User: What is the target, and where does the binder sit?

Expert: The target is maltose O-acetyltransferase from Bacillaceae. The modelled site is mostly helical, with some loop residues, and is rich in aliphatic and aromatic side chains.

User: Here is the target sequence: MVKVYKMLLTTVGGALPKSYHPFGKILGRNFRNWCAKHIAKEVGKGINVEKGASIQPGVILKDGANVGVNCLIGPNTIIGRNVIMAPECQIYTRNKKFNKTEKRIIGYEKTKPVIIGDNCWIGARVLIMPGVKIGEGCIIAAGAVVSKSTEPYTVVAGNPAKEVKKLLDL

Every mutation is in an 82-residue minibinder, which starts as: DSYEELEELLKRYSPREVAFILALIASVEEDEELSLDEVVEIAAMELGLEDKEEVKKLIEAFQKEYERNEEAFIRLILSAIQ

The predicted pose of the binder on its target:
Amino acid sequence: MVKVYKMLLTTVGGALPKSYHPFGKILGRNFRNWCAKHIAKEVGKGINVEKGASIQPGVILKDGANVGVNCLIGPNTIIGRNVIMAPECQIYTRNKKFNKTEKRIIGYEKTKPVIIGDNCWIGARVLIMPGVKIGEGCIIAAGAVVSKSTEPYTVVAGNPAKEVKKLLDL
Amino acid sequence: DSYEELEELLKRYSPREVAFILALIASVEEDEELSLDEVVEIAAMELGLEDKEEVKKLIEAFQKEYERNEEAFIRLILSAIQ
């Protein structure tokens, strides 16, 4: 069943026009949320899954989570409350497995969930690597490649992403 | 056979129209404040269908088959829109 709802999300959900017209909002947002509820492990209230977003099994979307246009949300990712994801973010939770004896890629390593803490703002085209935990209230600058977990209330930027500012002077 | 009845009924609509009706029905599931009558009005208006009773019967057939056998329903709809 998950596979068929993923097909519906990408085909119908991706084709529904985005418009300011009230019916356009109802159709696009409601339909994509309906698909997400059949794909994800848990979907909170007031979420938004934008056009072209990809949701994988085991994902948790907490209340108010916003998944931006064309974002890729890897399996078992947890998106915290009121997280805002700008367009084209990619969250990966699995690595391909290199077999040293056969000297080629065979299958996948065990899933390493990504957790995005509450109230984070994730900039456009951010890449988040398997196993990363982003602390609550973080700002991840556009284009960042986040390969290490972040402390709460921190701005990180760059590739690899590094702290550039603390948001709370405590 | 409700599946066969729905399959025959779907032949009267384009893939675009089928997808639109599915999106409206999903909206009823998602928004407790949307009524079936409101969804029928939207479908009739947006698809240019003058027979609101026919639209209502179509939506009810979708909901009935979805509740009876979800997997069979979704596969039927995917076939109709591809």
């Amino acid at each position: 069943m998950v596979k068929v709802y993923k097909m519906l999300l990408t085909t119908v959900g991706g084709a529904l026009p985005k418009s300011y017209h009230p019916f356009g909002k109802i159709l696009g947002r409601n339909f994509r949320n309906w698909c997400a509820k059949h794909i994800a492990k848990e979907v909170g209230k007031g979420i938004n899954v934008e056009k072209g977003a990809s949701i994988q099994p085991g994902v948790i979307l907490k209340d108010g989570a916003n998944v931006g246009v064309n974002c890729l949300i890897g399996p078992n990712t947890i998106i915290g409350r009121n997280v805002i994801m700008a367009p084209e973010c990619q969250i990966y939770t699995r690595n391909k497995k290199f077999n040293k004896t056969e000297k080629r890629i065979i299958g996948y390593e065990k899933t390493k969930p990504v957790i995005i803490g509450d109230n984070c703002w994730i900039g456009a085209r951010v890449l988040i690597m398997p196993g990363v935990k982003i602390g609550e209230g973080c700002i991840i600058a556009a284009g960042a490649v986040v390969s290490k977990s972040t402390e709460p209330y921190t701005v990180v930027a760059g590739n690899p992403a590094k702290e550039v500012k603390k948001l709370l002077d405590l | 056979d409700s599946y066969e009845e729905l399959e025959e009924l779907l032949k009267r609509y384009s893939p675009r129209e089928v997808a639109f009706i599915l999106a409206l029905i999903a909206s009823v599931e998602e928004d407790e404040e949307l009524s079936l009558d409101e969804v029928v009005e939207i479908a009739a208006m947006e698809l240019g269908l003058e027979d609101k009773e026919e639209v209502k019967k179509l939506i009810e057939a979708f909901q009935k088959e979805y509740e009876r056998n979800e997997e069979a329903f979704i596969r039927l709809i995917l076939s109709a829109i591809q």

Expert: All structures and binding effects here are computed by a model, not measured.

User: What does S27->D with I74->L do to binding?

Expert: It weakens predicted binding. In the starting binder, S27 on helix 2 hydrogen-bonds to the backbone of target I26 and touches target N30, while I74 on helix 5 rests against target V4, Y5 and L8. The variant has no reliable pose, and neither mutation can be blamed alone.

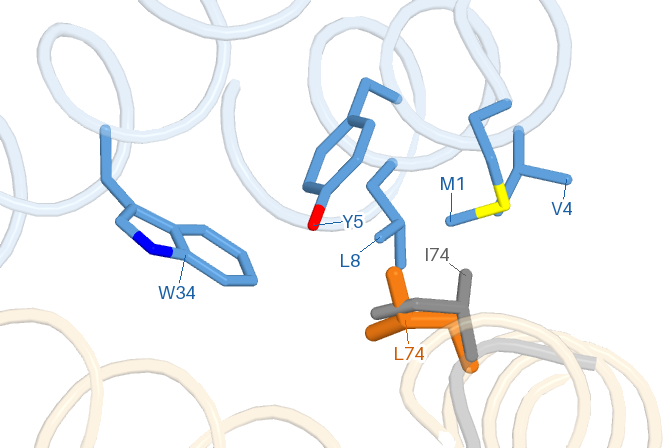
Binder I74->L, with the old side chain gray, the new one orange, and target M1, V4, Y5, L8 and W34 blue. In every panel, a dashed line is a polar contact in that particular model; the text follows the consensus of the predictions, so the two can differ.

User: Is the variant with A23->N and Q82->F worse at binding than the starting design?

Expert: Yes, it is predicted to be worse. Binder A23, on helix 2, nestles against target L16 and F31, whereas the binder's terminal Q82 has no lasting contact. A larger, polar asparagine may suit that greasy spot poorly, but the variant's placement is too uncertain to tell.

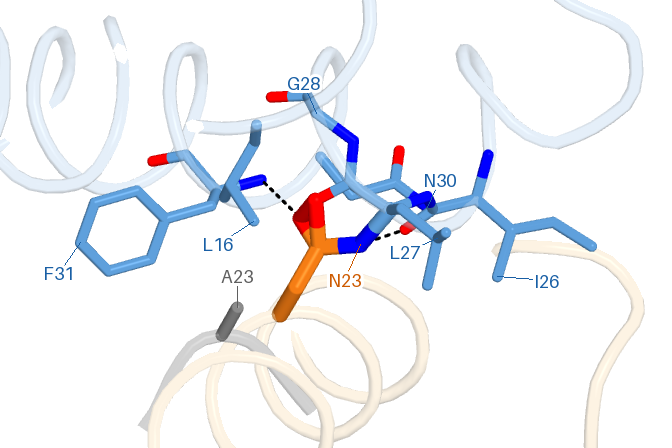
Binder A23->N, shown with target L16, L27 and F31.

User: Is I74->L alone an upgrade over the starting design?

Expert: Yes, it's a predicted upgrade, and it becomes the best design so far. Leucine keeps target V4 and Y5 and trades target L8 for M1. It matches isoleucine in size but branches farther from the backbone, which may fit better. This also points to S27->D as the earlier problem, perhaps because aspartate cannot donate serine's hydrogen bond.

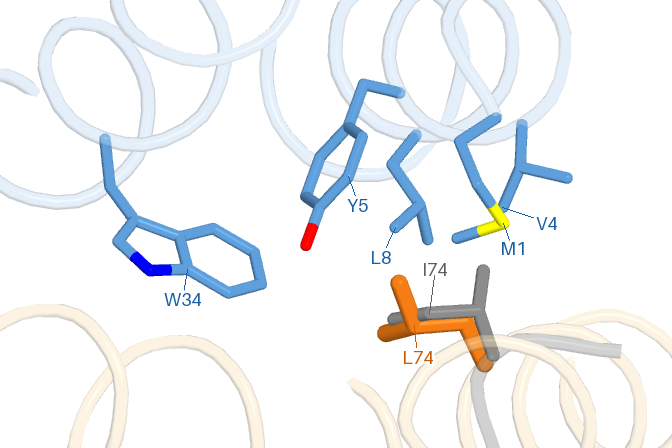
Binder I74->L, shown with target M1, V4, Y5 and L8.

User: Is binding better after L22->K and E29->F, or not?

Expert: It's not; it is predicted to be far worse. On binder helix 2, L22 lies against target L8 and F31, and E29 only grazes target W34. The variant cannot be placed reliably. Putting a charged lysine in a hydrophobic contact is a plausible cause, though the phenylalanine may contribute.

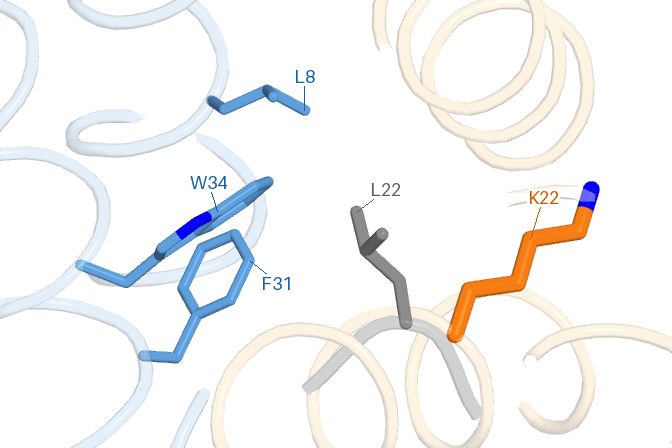
Binder L22->K, shown with target L8, F31 and W34.

User: Might the E71->S variant be expected to bind more poorly?

Expert: No; similar binding is expected, and the mutation is not kept. Either side chain at this helix 5 position touches target M1, so the charge seems dispensable. Binder L34 and I42 pick up target I26, and binder E46 picks up target F23, without evident benefit.

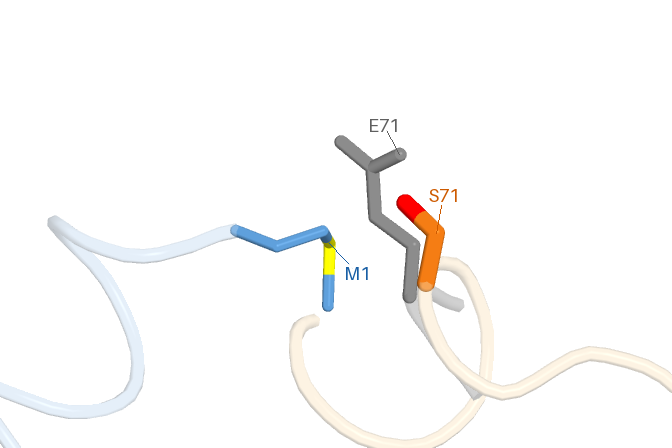
Binder E71->S, shown with target M1.

User: Give a verdict on A23->D with Y66->R: tighter, looser, or the same?

Expert: Looser, by prediction, with no dependable pose. Aspartate brings charge to binder A23's hydrophobic surroundings. Arginine replaces a helix 4 tyrosine that hydrogen-bonds to target Y5 and leans on target W34. Either change could account for the loss.

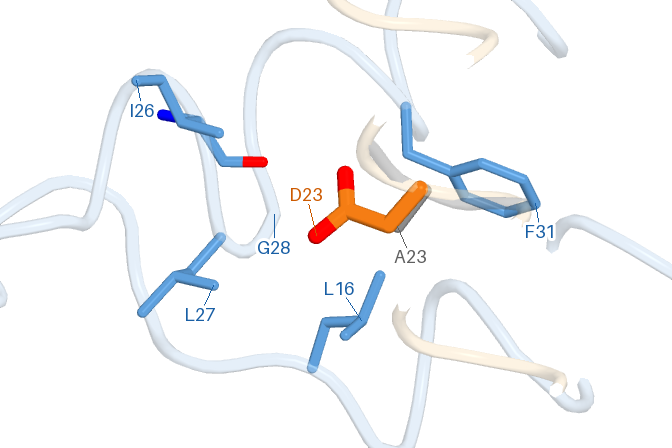
Binder A23->D, shown with target L16, L27 and F31.

User: What does D31->V with E70->H do to binding?

Expert: It greatly weakens predicted binding. Binder D31, in a loop, only brushes target N30, but binder E70 on helix 5 contacts target M1 and Y5 and hydrogen-bonds to that tyrosine. Disturbing this bond may be the cost, although the mutations come together and the new contacts are uncertain.

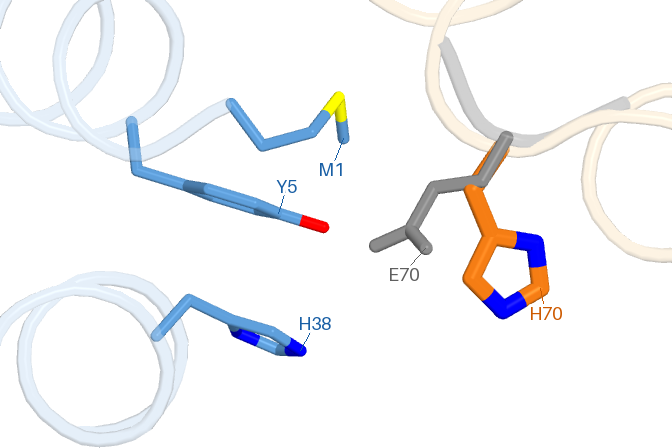
Binder E70->H, shown with target M1, Y5 and H38.

User: Is the L74->V variant worse at binding than the best design so far?

Expert: Yes, far worse in the predictions. Binder L74 reaches target M1, V4 and Y5, while the valine variant finds no convincing placement. Valine is shorter than both leucine and isoleucine and favors helices less than leucine does, so it may underfill this spot or unsettle the helix.

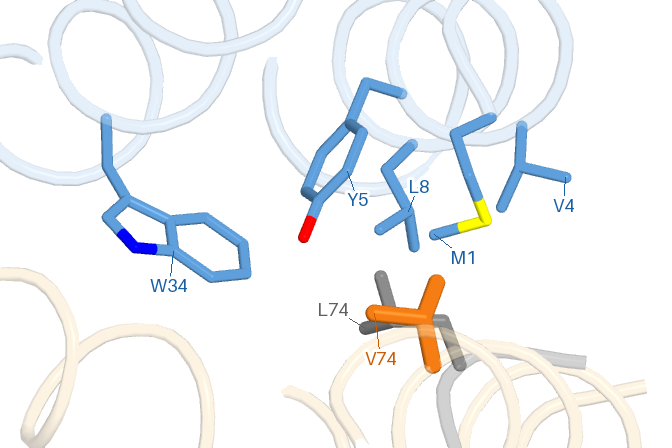
Binder L74->V, shown with target M1, V4 and Y5.

User: Is A23->E with L74->W an upgrade?

Expert: No, it's a large predicted downgrade. Glutamate puts a charge where alanine meets target L16 and F31, and tryptophan puts a bulky ring where leucine meets target M1, V4 and Y5. Buried charge or crowding could be responsible, but there is no trustworthy pose to check.

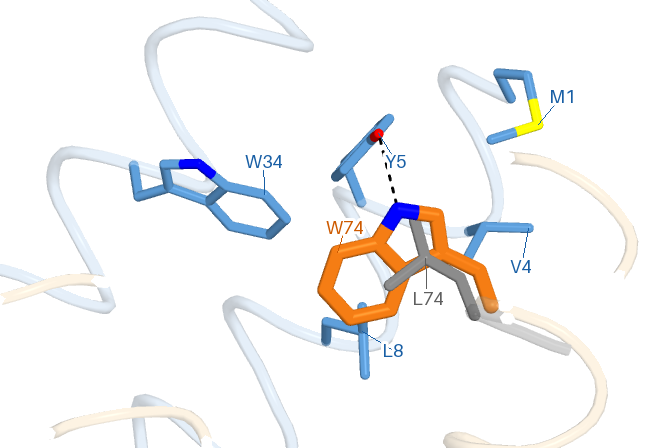
Binder L74->W, shown with target M1, V4 and Y5.

User: Is binding better after L22->M and R75->Y, or not?

Expert: Much better, the model predicts, and both join L74 in the best design so far. Binder M22 keeps target F31 and exchanges target L8 for W34. On helix 5, binder Y75 touches target V4, as arginine does.

Nearby, binder F20 gains target L16, binder A23 shifts from target F31 to L27, and binder S27 adds a hydrogen bond to target N30, while binder A19 loses target V12. Flexible methionine often sits well against aromatic rings and may help helix 2 settle, but the gain belongs to the pair.

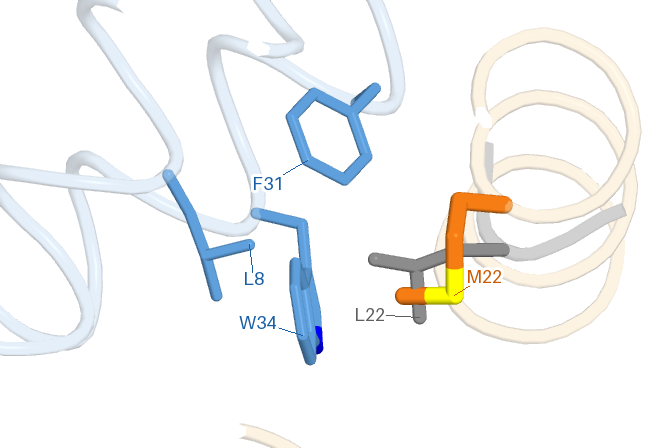
Binder L22->M, shown with target L8, F31 and W34.

User: Might M22->F with E30->D be expected to bind more poorly?

Expert: Yes, much poorer binding is expected. Binder F22 retains target F31 and W34 and adds L8. Farther along helix 2, the shorter D30 preserves the salt bridge to target K37 but no longer nestles against target N30, W34 and K37.

Binder F20 loses target L16 and P17, binder A23 swaps target L27 for F31, and binder S27 gains target F31 and a backbone hydrogen bond to target N30. The rigid ring may displace the helix, or aspartate may lack reach.

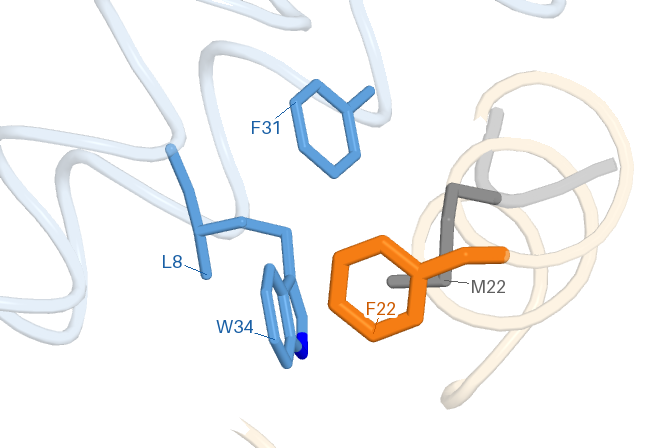
Binder M22->F, shown with target L8, F31 and W34.

User: Give a verdict on M45->F with E71->L: tighter, looser, or the same?

Expert: Looser, as modelled. Binder position 45, on helix 3, still touches target F23, binder position 71 still touches target M1, and binder E46 gains target L27. These contacts don't explain the decline.

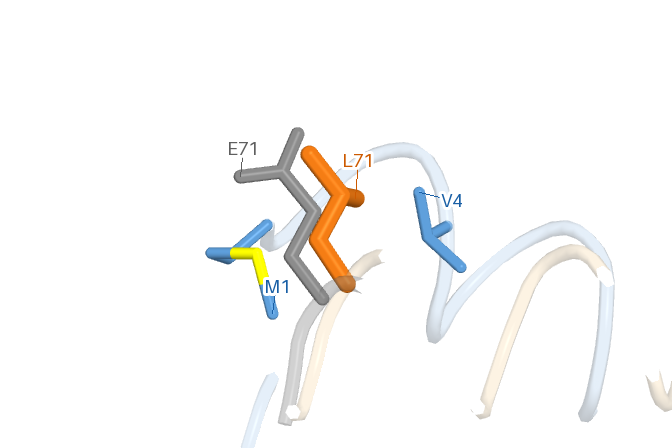
Binder E71->L, shown with target M1 and V4.

User: What does A23->S do to binding?

Expert: It weakens predicted binding. Serine keeps alanine's contacts with target L16 and L27 and adds hydrogen bonds to the backbone of target I26, L27 and G28. A buried hydroxyl must shed its water, and these bonds may not repay that cost. A preference for a small nonpolar residue would also fit the asparagine, aspartate and glutamate variants, though each carries a second mutation.

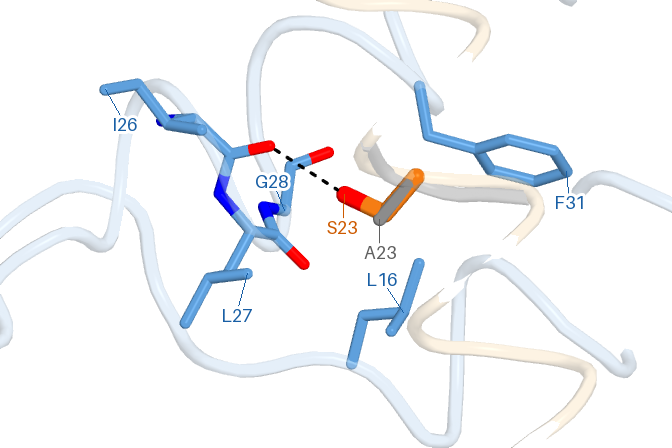
Binder A23->S, shown with target L16, I26, L27 and G28.

User: Is the variant with E30->P and L34->E worse at binding than the best design so far?

Expert: Yes, it is predicted to be far worse, and its pose is unresolved. Proline removes the charge that pairs with target K37 and tends to disrupt helices. Glutamate replaces a binder loop leucine that rests on hydrophobic target I26. Either or both could hurt.

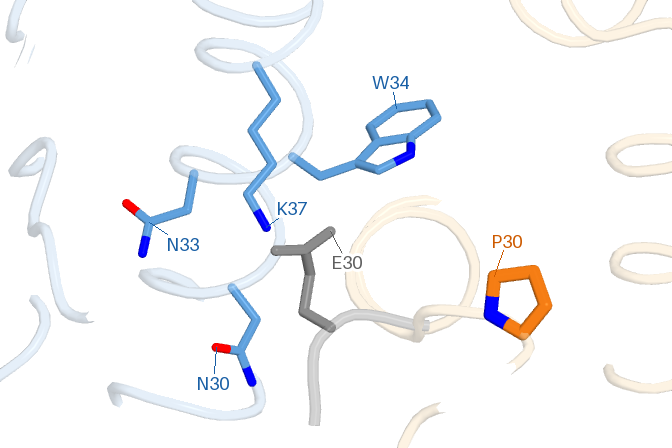
Binder E30->P, with the variant laid onto the earlier design's pose, beside target N30, W34 and K37.

User: Is A26->V with E46->Y an upgrade?

Expert: Yes, it's a predicted upgrade, and both are kept. On helix 2, binder V26 offers more nonpolar surface to alanine's partners, target F31 and W34. On helix 3, binder Y46 meets target L27, whereas glutamate meets target F23.

Binder A19 gains target L16, binder I42 gains target L27, and binder D31 hydrogen-bonds to target N30. Binder E30 loses its packing against target N30 and K37 but keeps the salt bridge. Fuller hydrophobic coverage may explain the gain, though neither mutation is isolated.

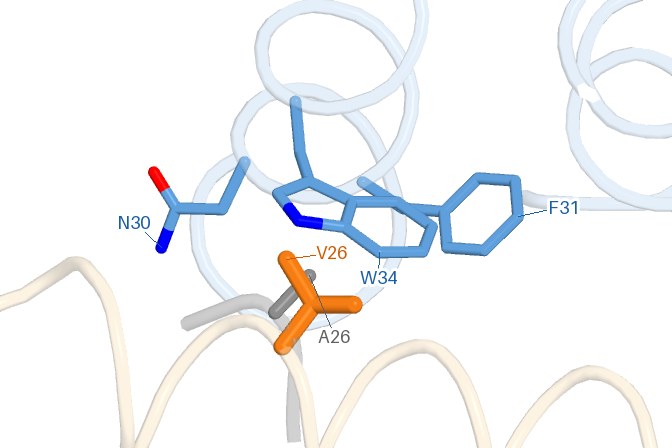
Binder A26->V, shown with target N30, F31 and W34.

User: Which design is best overall?

Expert: The one combining L22->M, A26->V, E46->Y, I74->L and R75->Y. It is predicted to bind far better than the start, with a confidently modelled interface.

Its sequence is: DSYEELEELLKRYSPREVAFIMALIVSVEEDEELSLDEVVEIAAMYLGLEDKEEVKKLIEAFQKEYERNEEAFLYLILSAIQ

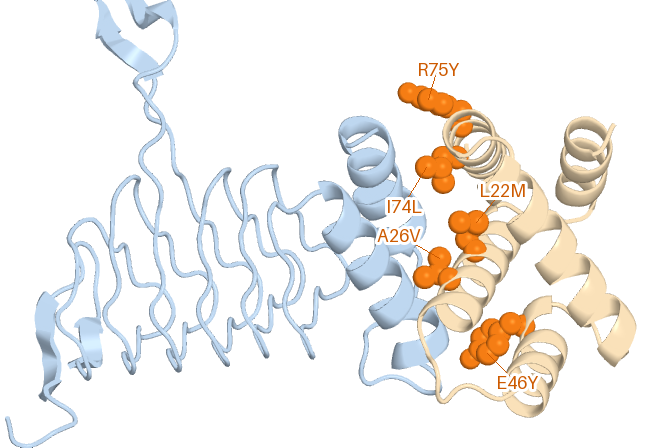
The whole final complex, with the target pale blue, the binder pale orange, and side chains that differ from the start as orange spheres.

User: What does this target want from a binder?

Expert: The predictions favor a closely fitted hydrophobic center. Binder M22 and V26 cover target F31 and W34, while binder F20 and a small, nonpolar A23 meet target L16 and L27. Binder I42, M45 and Y46 together cover target F23, I26 and L27. Against the target's first helix, leucine is preferred at binder position 74, supported by Y75 and L78.

They also favor polar partners around that center: binder S27 for target N30 and the I26 backbone, binder E30 and D31 for target K37 and K25 respectively, and binder Y66 and E70 for target Y5.

In the binder, they argue most directly against serine at 23 and valine at 74. Paired mutations suggest also avoiding charge at 22, 23, 27 or 34, bulky rings at 22 or 74, and replacing E30, Y66 or E70.